# Shaping a minibinder for a Pseudomonas AraC/XylS-type protein

The target is an HTH araC/xylS-type domain-containing protein from Pseudomonas.

Target sequence: MIAMASTHHDSTCAYHPPEAGSGASGGLAPWRERLAKQMILTHLAEGIPVARLAEACALSRSHFARAFKCTTGMTPQDWLRRQRLARAKELIRNSDLSLTRISLECGFYDQAHFSRLFTRLEGVNPMSWRLIGE

Starting binder: MVKKIMKIIKRNLKKAKKKMSKKDYKKLMKNSEDFLEDNDLDELDSDDLWDFILDEMKKFGVKLDDSVRKILDSLTKDYEKLRA

Structure prediction before any mutation:
């Protein structure tokens, strides 16, 4: 009875073979993927609701969410967060901007919010990361 | 599990009710329920919840001051206790 206790639902996008033809793929078509990612990047600092991404892709919200995760391995929200952190790392490496300013530029709530998420991802706080990295 | 998490959200965001219209608060609650239903709850951590609620508050024009931070921090602490 082990696994059958199971799941309200899990997303098993790691392996979703396509069904016959183009009908019921588990992921986003390339044009939808590009559009969604570009919209997220265009709105990096303010964020963008999943509903707006889905609408632009002509998909329901729940379908978009599942397909985005299948294609990218993560939710739209997690993808946005990773892009914010990637931009922050670039600014840390390539500028003398304060961590407060970098947090604002990248759409974080404040420096404490930024530092918490950065540390979770990188294993060290952003101040230390700045000093260690070359 | 959705219902338990929504109870935590409602409890913690009660303090934010005065910071937004009744219409926007109802939308926030519905959007939160949709968010929880659209995600794998086994993979949803406190930072995901923190960030989701923050972005919703930004969308509804809530002034992001220290009281909002305290609400979000309290929300995630309660969520972490639930997941323990």
């Amino acid at each position: 009875m082990i696994a059958m206790a199971s799941t309200h639902h899990d997303s098993t996008c790691a392996y979703h073979p396509p069904e016959a033809g183009s009908g019921a793929s588990g992921g986003l078509a390339p044009w939808r993927e590009r559009l969604a990612k570009q919209m997220i990047l265009t709105h990096l600092a303010e964020g963008i609701p999943v509903a707006r991404l889905a609408e632009a892709c002509a998909l329901s919200r729940s379908h978009f969410a599942r397909a985005f995760k299948c294609t990218t391995g993560m939710t739209p929200q997690d993808w946005l967060r990773r892009q914010r952190l990637a931009r922050a790392k670039e600014l840390i490496r390539n500028s003398d901007l304060s961590l407060t300013r970098i947090s604002l530029e990248c759409g974080f709530y404040d420096q404490a919010h930024f530092s918490r998420l950065f540390t979770r991802l990188e294993g060290v706080n952003p101040m230390s990361w700045r000093l260690i990295g070359e | 599990m959705v219902k338990k998490i929504m109870k935590i959200i409602k409890r913690n965001l009660k303090k934010a009710k005065k910071k937004m219209s009744k219409k926007d608060y109802k939308k926030l609650m519905k959007n939160s329920e949709d968010f929880l239903e659209d995600n794998d709850l086994d993979e949803l951590d406190s930072d995901d919840l923190w960030d989701f609620i923050l972005d919703e508050m930004k969308k509804f024009g809530v002034k992001l001051d220290d009281s909002v931070r305290k609400i979000l921090d309290s929300l995630t602490k309660d969520y972490e206790k639930l997941r323990a």

Every structure and binding outcome here is a prediction from a modelled interface, and none is measured.

## The charged contacts

Q: Binder D55, in helix 3, forms a salt bridge with target R84. True or false: the D55Y mutant is predicted to bind less tightly than the reference, meaning the best design so far, here the starting binder.

A: True, predicted binding is weaker. The mutant has no reliable pose, but a likely reason is that neutral, bulky tyrosine cannot pair with arginine as a carboxylate does.

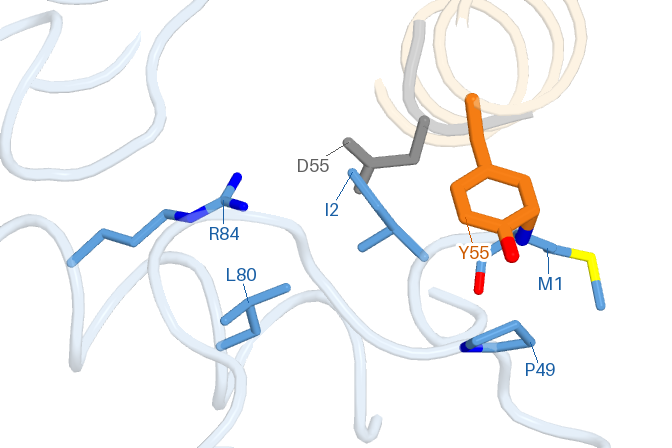
Binder D55Y near target P49, L80 and R84, with the old side chain gray, the new one orange and target residues blue. Each close-up shows one of several predicted models, with close polar atoms joined by dashes; the description keeps to bonds found in a majority of the models.

Q: Binder D38 pairs with target R61 and rests against S62, while binder E43 pairs with target K69. Would D38L with E43Q likely compromise the binder's hold?

A: Yes, the modelled hold loosens, and the binder's placement is uncertain. Both mutations remove a negative charge facing a positive one, so either could be responsible.

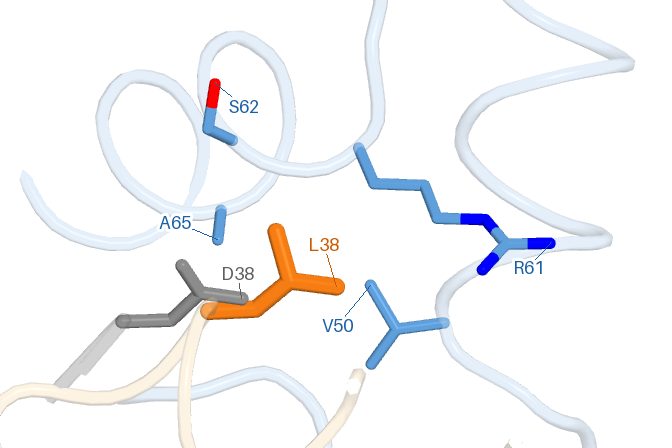
Binder D38L beside target R61, S62 and A65.

Q: Binder D45 forms a salt bridge with target R120, and binder D47 bridges to target R116 and R120 while touching L117. If we introduce D45L and D47N, should we expect improvement?

A: No, expect a steep decline. No dependable pose emerges. These arginines probably need acidic partners, though the share of each mutation is unknown.

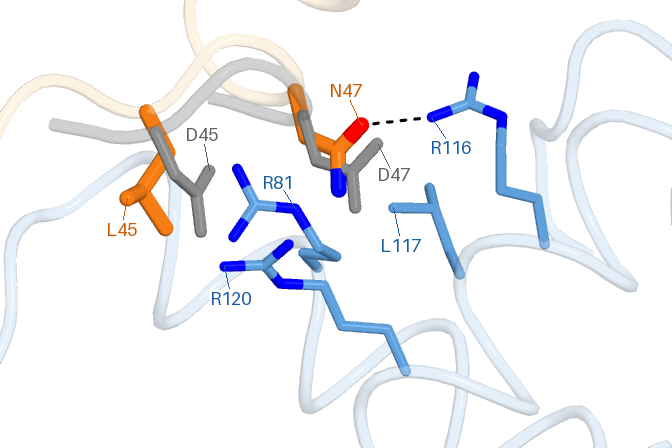
Binder D45L and D47N with target R81, R116, L117 and R120.

## The edges and the aromatic patch

Q: Binder N39 only grazes target T75, as binder V68 does target Y109. True or false: N39T with V68K weakens predicted binding.

A: True, it is computed to bind less tightly. The new contacts are uncertain, and such light original ones do not explain the loss.

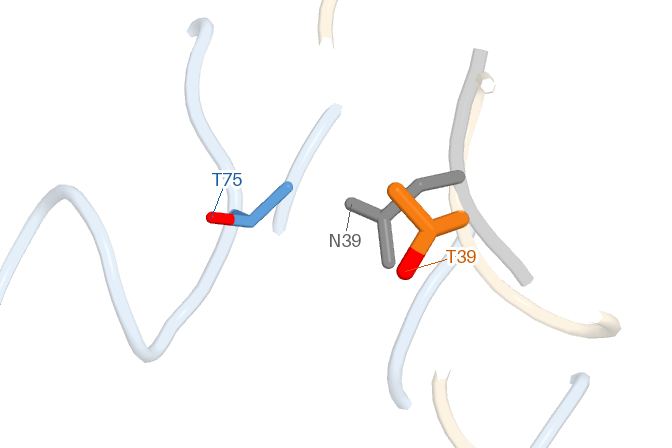
Binder N39T next to target T75.

Q: Binder D34, in helix 2, lies against target R61 and pairs with its charge. Would D34E likely loosen the hold?

A: Unlikely; the predicted hold stays about the same, and the reference keeps D34. Glutamate makes the same contacts, suggesting that the flexible arginine accommodates either length of acid.

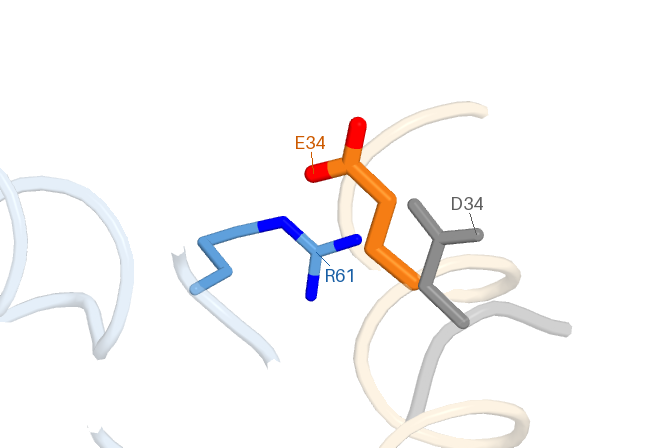
Binder D34E facing target R61.

Q: Binder W50, in helix 3, sits against target Y109 and H113, and binder loop residue L64 also touches that tyrosine. Should we expect W50F with L64E to improve the binder?

A: No, expect a decline. With no trustworthy pose, the cause stays open: the ring shrinks, and a charge replaces a hydrophobic contact with the tyrosine.

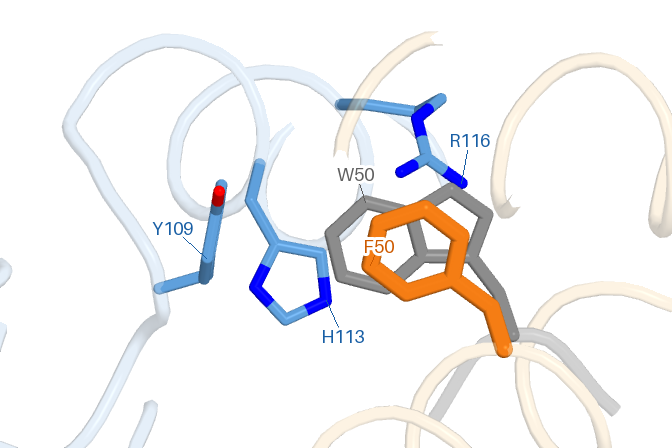
Binder W50F near target Y109, H113 and R116.

Q: Binder loop residue D45 pairs with target R120, and binder W50 meets target Y109 and H113. True or false: D45E with W50F is predicted to bind less tightly than the reference.

A: False; predicted binding is far tighter, and this mutant becomes the reference. Both new residues keep the old partners. Elsewhere, binder E37 gains a salt bridge to target R61, binder D38 reaches target A65, and binder R69 nears the like-charged target R116.

A longer acid and a smaller ring may let the binder seat better, but neither earns the credit alone. Since W50F is compatible with a large gain, L64E becomes the likelier culprit in the previous mutant.

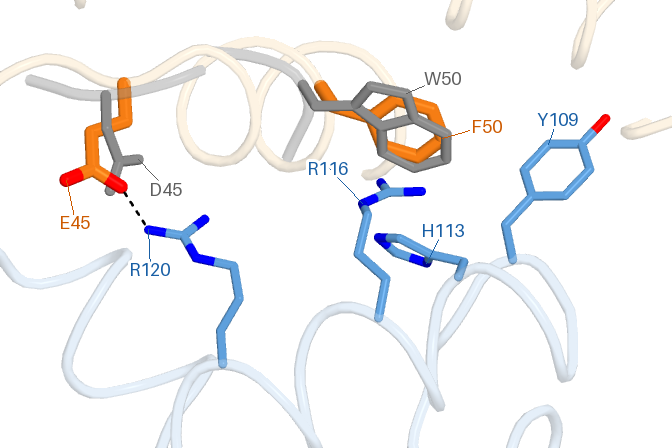
Binder D45E and W50F with target Y109, H113, R116 and R120.

## Along helices 2 and 3

Q: Binder D51 forms a salt bridge with target R81 and a hydrogen bond with H113, while binder D55 pairs with target R84. Would D51M with D55E likely compromise the hold?

A: Yes, the predicted hold is far weaker, with no well-defined pose. Methionine cannot reproduce the charge pairing of D51, a plausible cost, though D55E may contribute too.

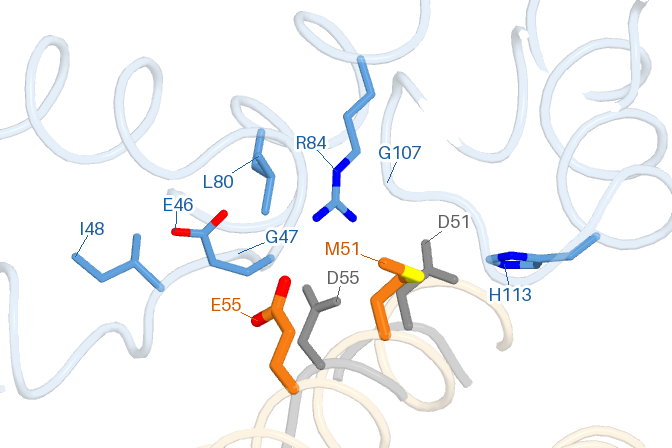
Binder D51M and D55E near target L80, R84, G107 and H113.

Q: If we introduce D55E alone, lengthening the binder acid that pairs with target R84, should we expect improvement?

A: No, expect a decline. The salt bridge survives, so charge alone seems insufficient, and the shorter aspartate probably fits better. The larger loss in the previous mutant suggests that D51M does harm of its own.

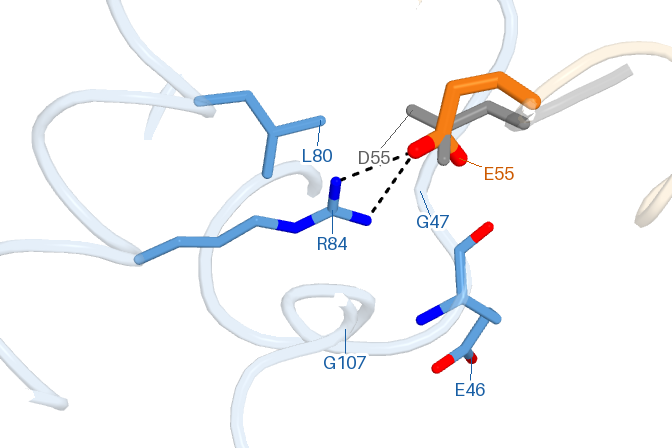
Binder D55E among target E46, G47, R84 and G107.

Q: Binder F35 leans on target Q77. Binder K58 hydrogen-bonds to the backbone of target A45 and G107, close to the like-charged R84. True or false: F35Y with K58S weakens predicted binding.

A: True, and the computed loss is large. The mutant cannot be placed reliably. Serine is probably too short to reach those backbone groups, but the added tyrosine hydroxyl could also matter.

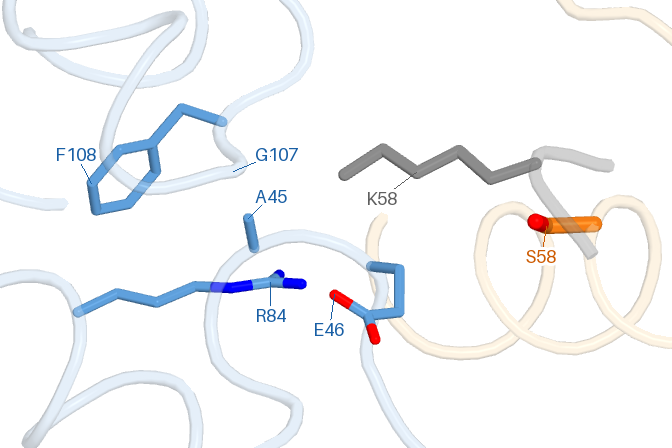
Binder K58S near target A45, E46, R84 and G107.

Q: Would F35S alone, replacing the helix 2 ring that rests on target Q77, likely compromise the binder's hold?

A: Yes, the modelled hold weakens greatly. Serine makes no lasting target contact, and binder E37 loses its salt bridge to target R61. Hydrophobic bulk here may help position helix 2.

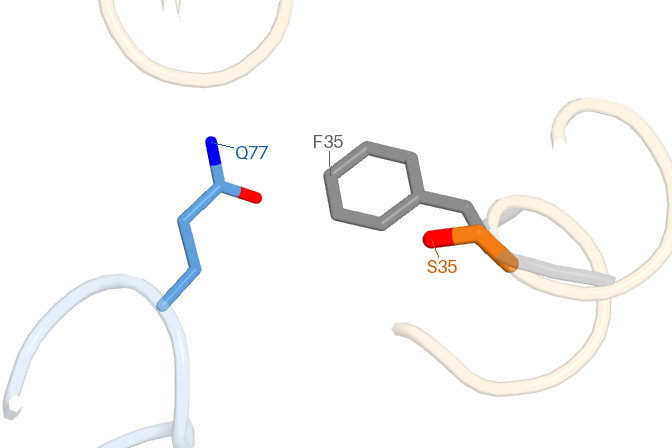
Binder F35S opposite target Q77.

Q: Binder L54 touches target Y109, and binder D55 pairs with target R84. If we introduce L54Y and D55Q, should we expect a better binder?

A: No, expect a much poorer one. Binder Y54 meets target F108 and Y109, while binder Q55 touches target E46 and hydrogen-bonds to the backbone of A45 and G107. The pose shifts, adding salt bridges elsewhere but losing packing, including that of binder D47 on target L117. The new contacts apparently cannot repay the lost R84 pairing, the cost of fitting a larger ring, or both.

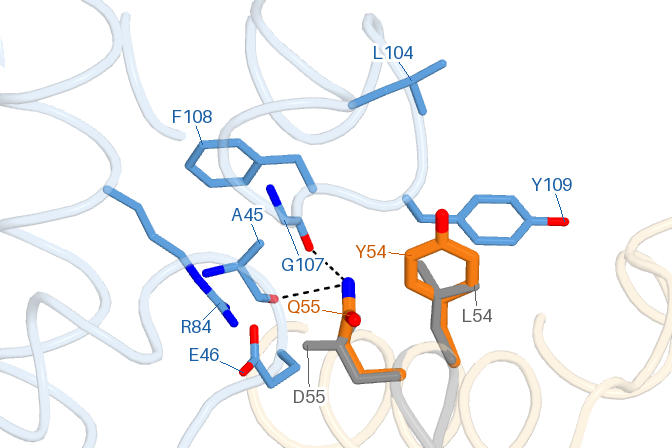
Binder L54Y and D55Q near target A45, R84, F108 and Y109, with the old binder laid onto the new pose.

## Helix 4 and the neighbouring helices

Q: Neither binder G61, in a loop, nor binder T76, in helix 4, touches the target consistently. True or false: G61K with T76M is predicted to bind less tightly than the reference.

A: False; it is predicted to bind much more tightly, and both mutations join the reference. Binder M76 now lies against target R116, while binder K61 still has no steady partner. Methionine plausibly covers the nonpolar stretch of the arginine side chain, though an indirect effect of G61K cannot be excluded.

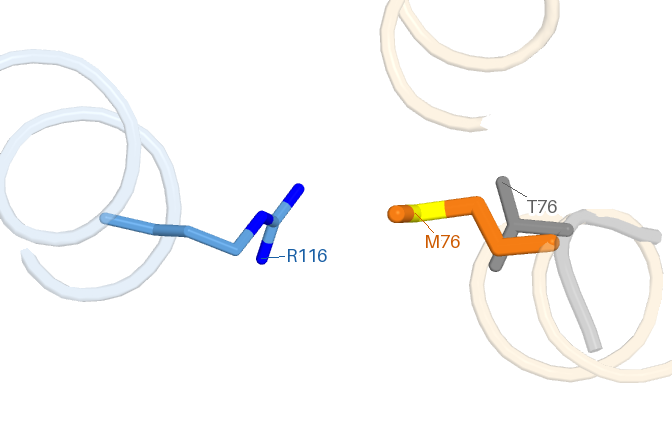
Binder T76M beside target R116.

Q: Binder L54, in helix 3, rests on target Y109. Would L54M likely loosen the hold?

A: Unlikely; the predicted hold tightens, and L54M is carried forward. Methionine touches both Y109 and H113 of the target, although binder D34 loses a backbone hydrogen bond to target R61. A flexible, unbranched side chain probably fits against these rings better than leucine does.

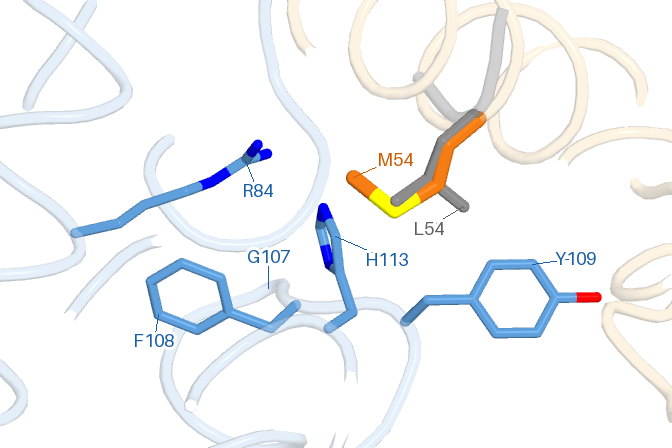
Binder L54M with target F108, Y109 and H113.

Q: Binder D55 pairs with target R84, and binder K58 touches target E46 while bonding to the backbone of A45 and G107. Should we expect improvement from D55N with K58R?

A: No, expect a large decline. Binder N55 takes over the lysine's partners and gives up the salt bridge, while binder R58 bonds to the backbone of target L104. The binder shifts, and its E37 loses target R61. This fits a need for aspartate at position 55, though the larger arginine may share the blame.

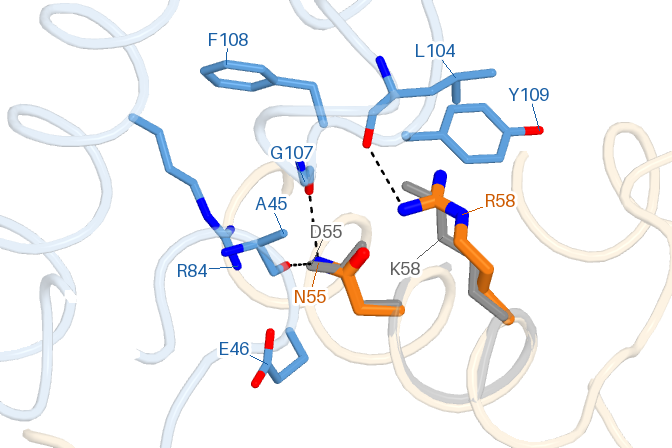
Binder D55N and K58R near target A45, R84, L104 and G107, with the old binder laid onto the new pose.

Q: Binder F35 lies against target Q77. True or false: F35L is predicted to bind less tightly than the reference.

A: False; computed binding is roughly equal, and F35 stays. Leucine only brushes Q77. Binder D47 gains a backbone hydrogen bond to target R81, and binder K30 approaches the like-charged target R61. Set beside F35S, this suggests that hydrophobic bulk matters more than aromaticity.

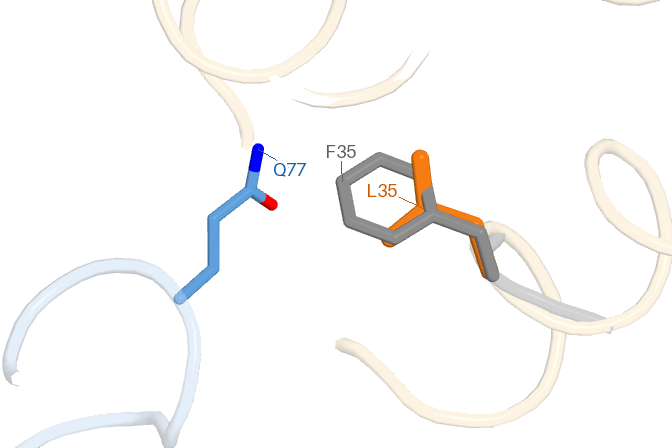
Binder F35L opposite target Q77.

## The whole interface

The best design carries D45E, W50F, L54M, G61K and T76M. Its interface is modelled with confidence, and it is predicted to bind far better than the starting binder.

Final binder: MVKKIMKIIKRNLKKAKKKMSKKDYKKLMKNSEDFLEDNDLDELESDDLFDFIMDEMKKFKVKLDDSVRKILDSLMKDYEKLRA

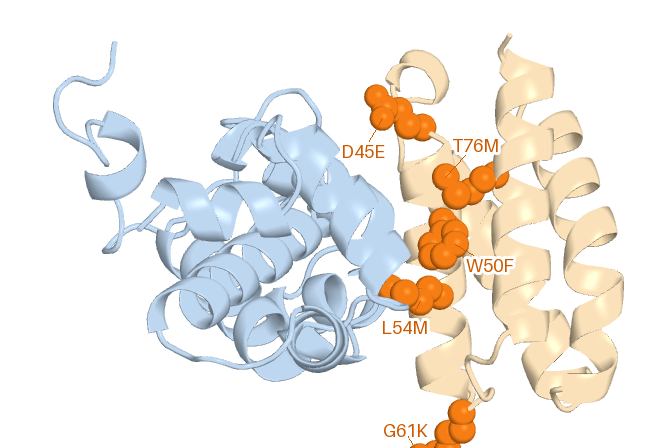
The final complex, with the target pale blue, the binder pale orange and side chains that differ from the start as orange spheres.

The predictions favor acidic side chains facing this target's basic residues. Binder D34, E37 and D38 surround target R61, and binder E43 meets target K69. Binder E45 and D47 engage the target's R116 and R120 patch, binder D48 and D51 meet target R81, and binder D55 pairs with target R84. Position 34 accepts either acid, whereas position 55 prefers aspartate even to glutamate.

They also favor hydrophobic cover for target Y109 and H113 from binder F50 and M54, with binder L64, V68 and L72 around the tyrosine. Binder position 35 does well with phenylalanine or leucine, and binder K58 reaches the target backbone. Binder M76 against target R116 is favored in company with K61, as E45 is in company with F50.

The modelled losses argue against neutralizing the binder's interface acids, replacing D55, or putting a small polar residue at position 35. More tentatively, because these mutations come only in pairs, they argue against replacing K58 or adding charge at positions 64 and 68 beside target Y109.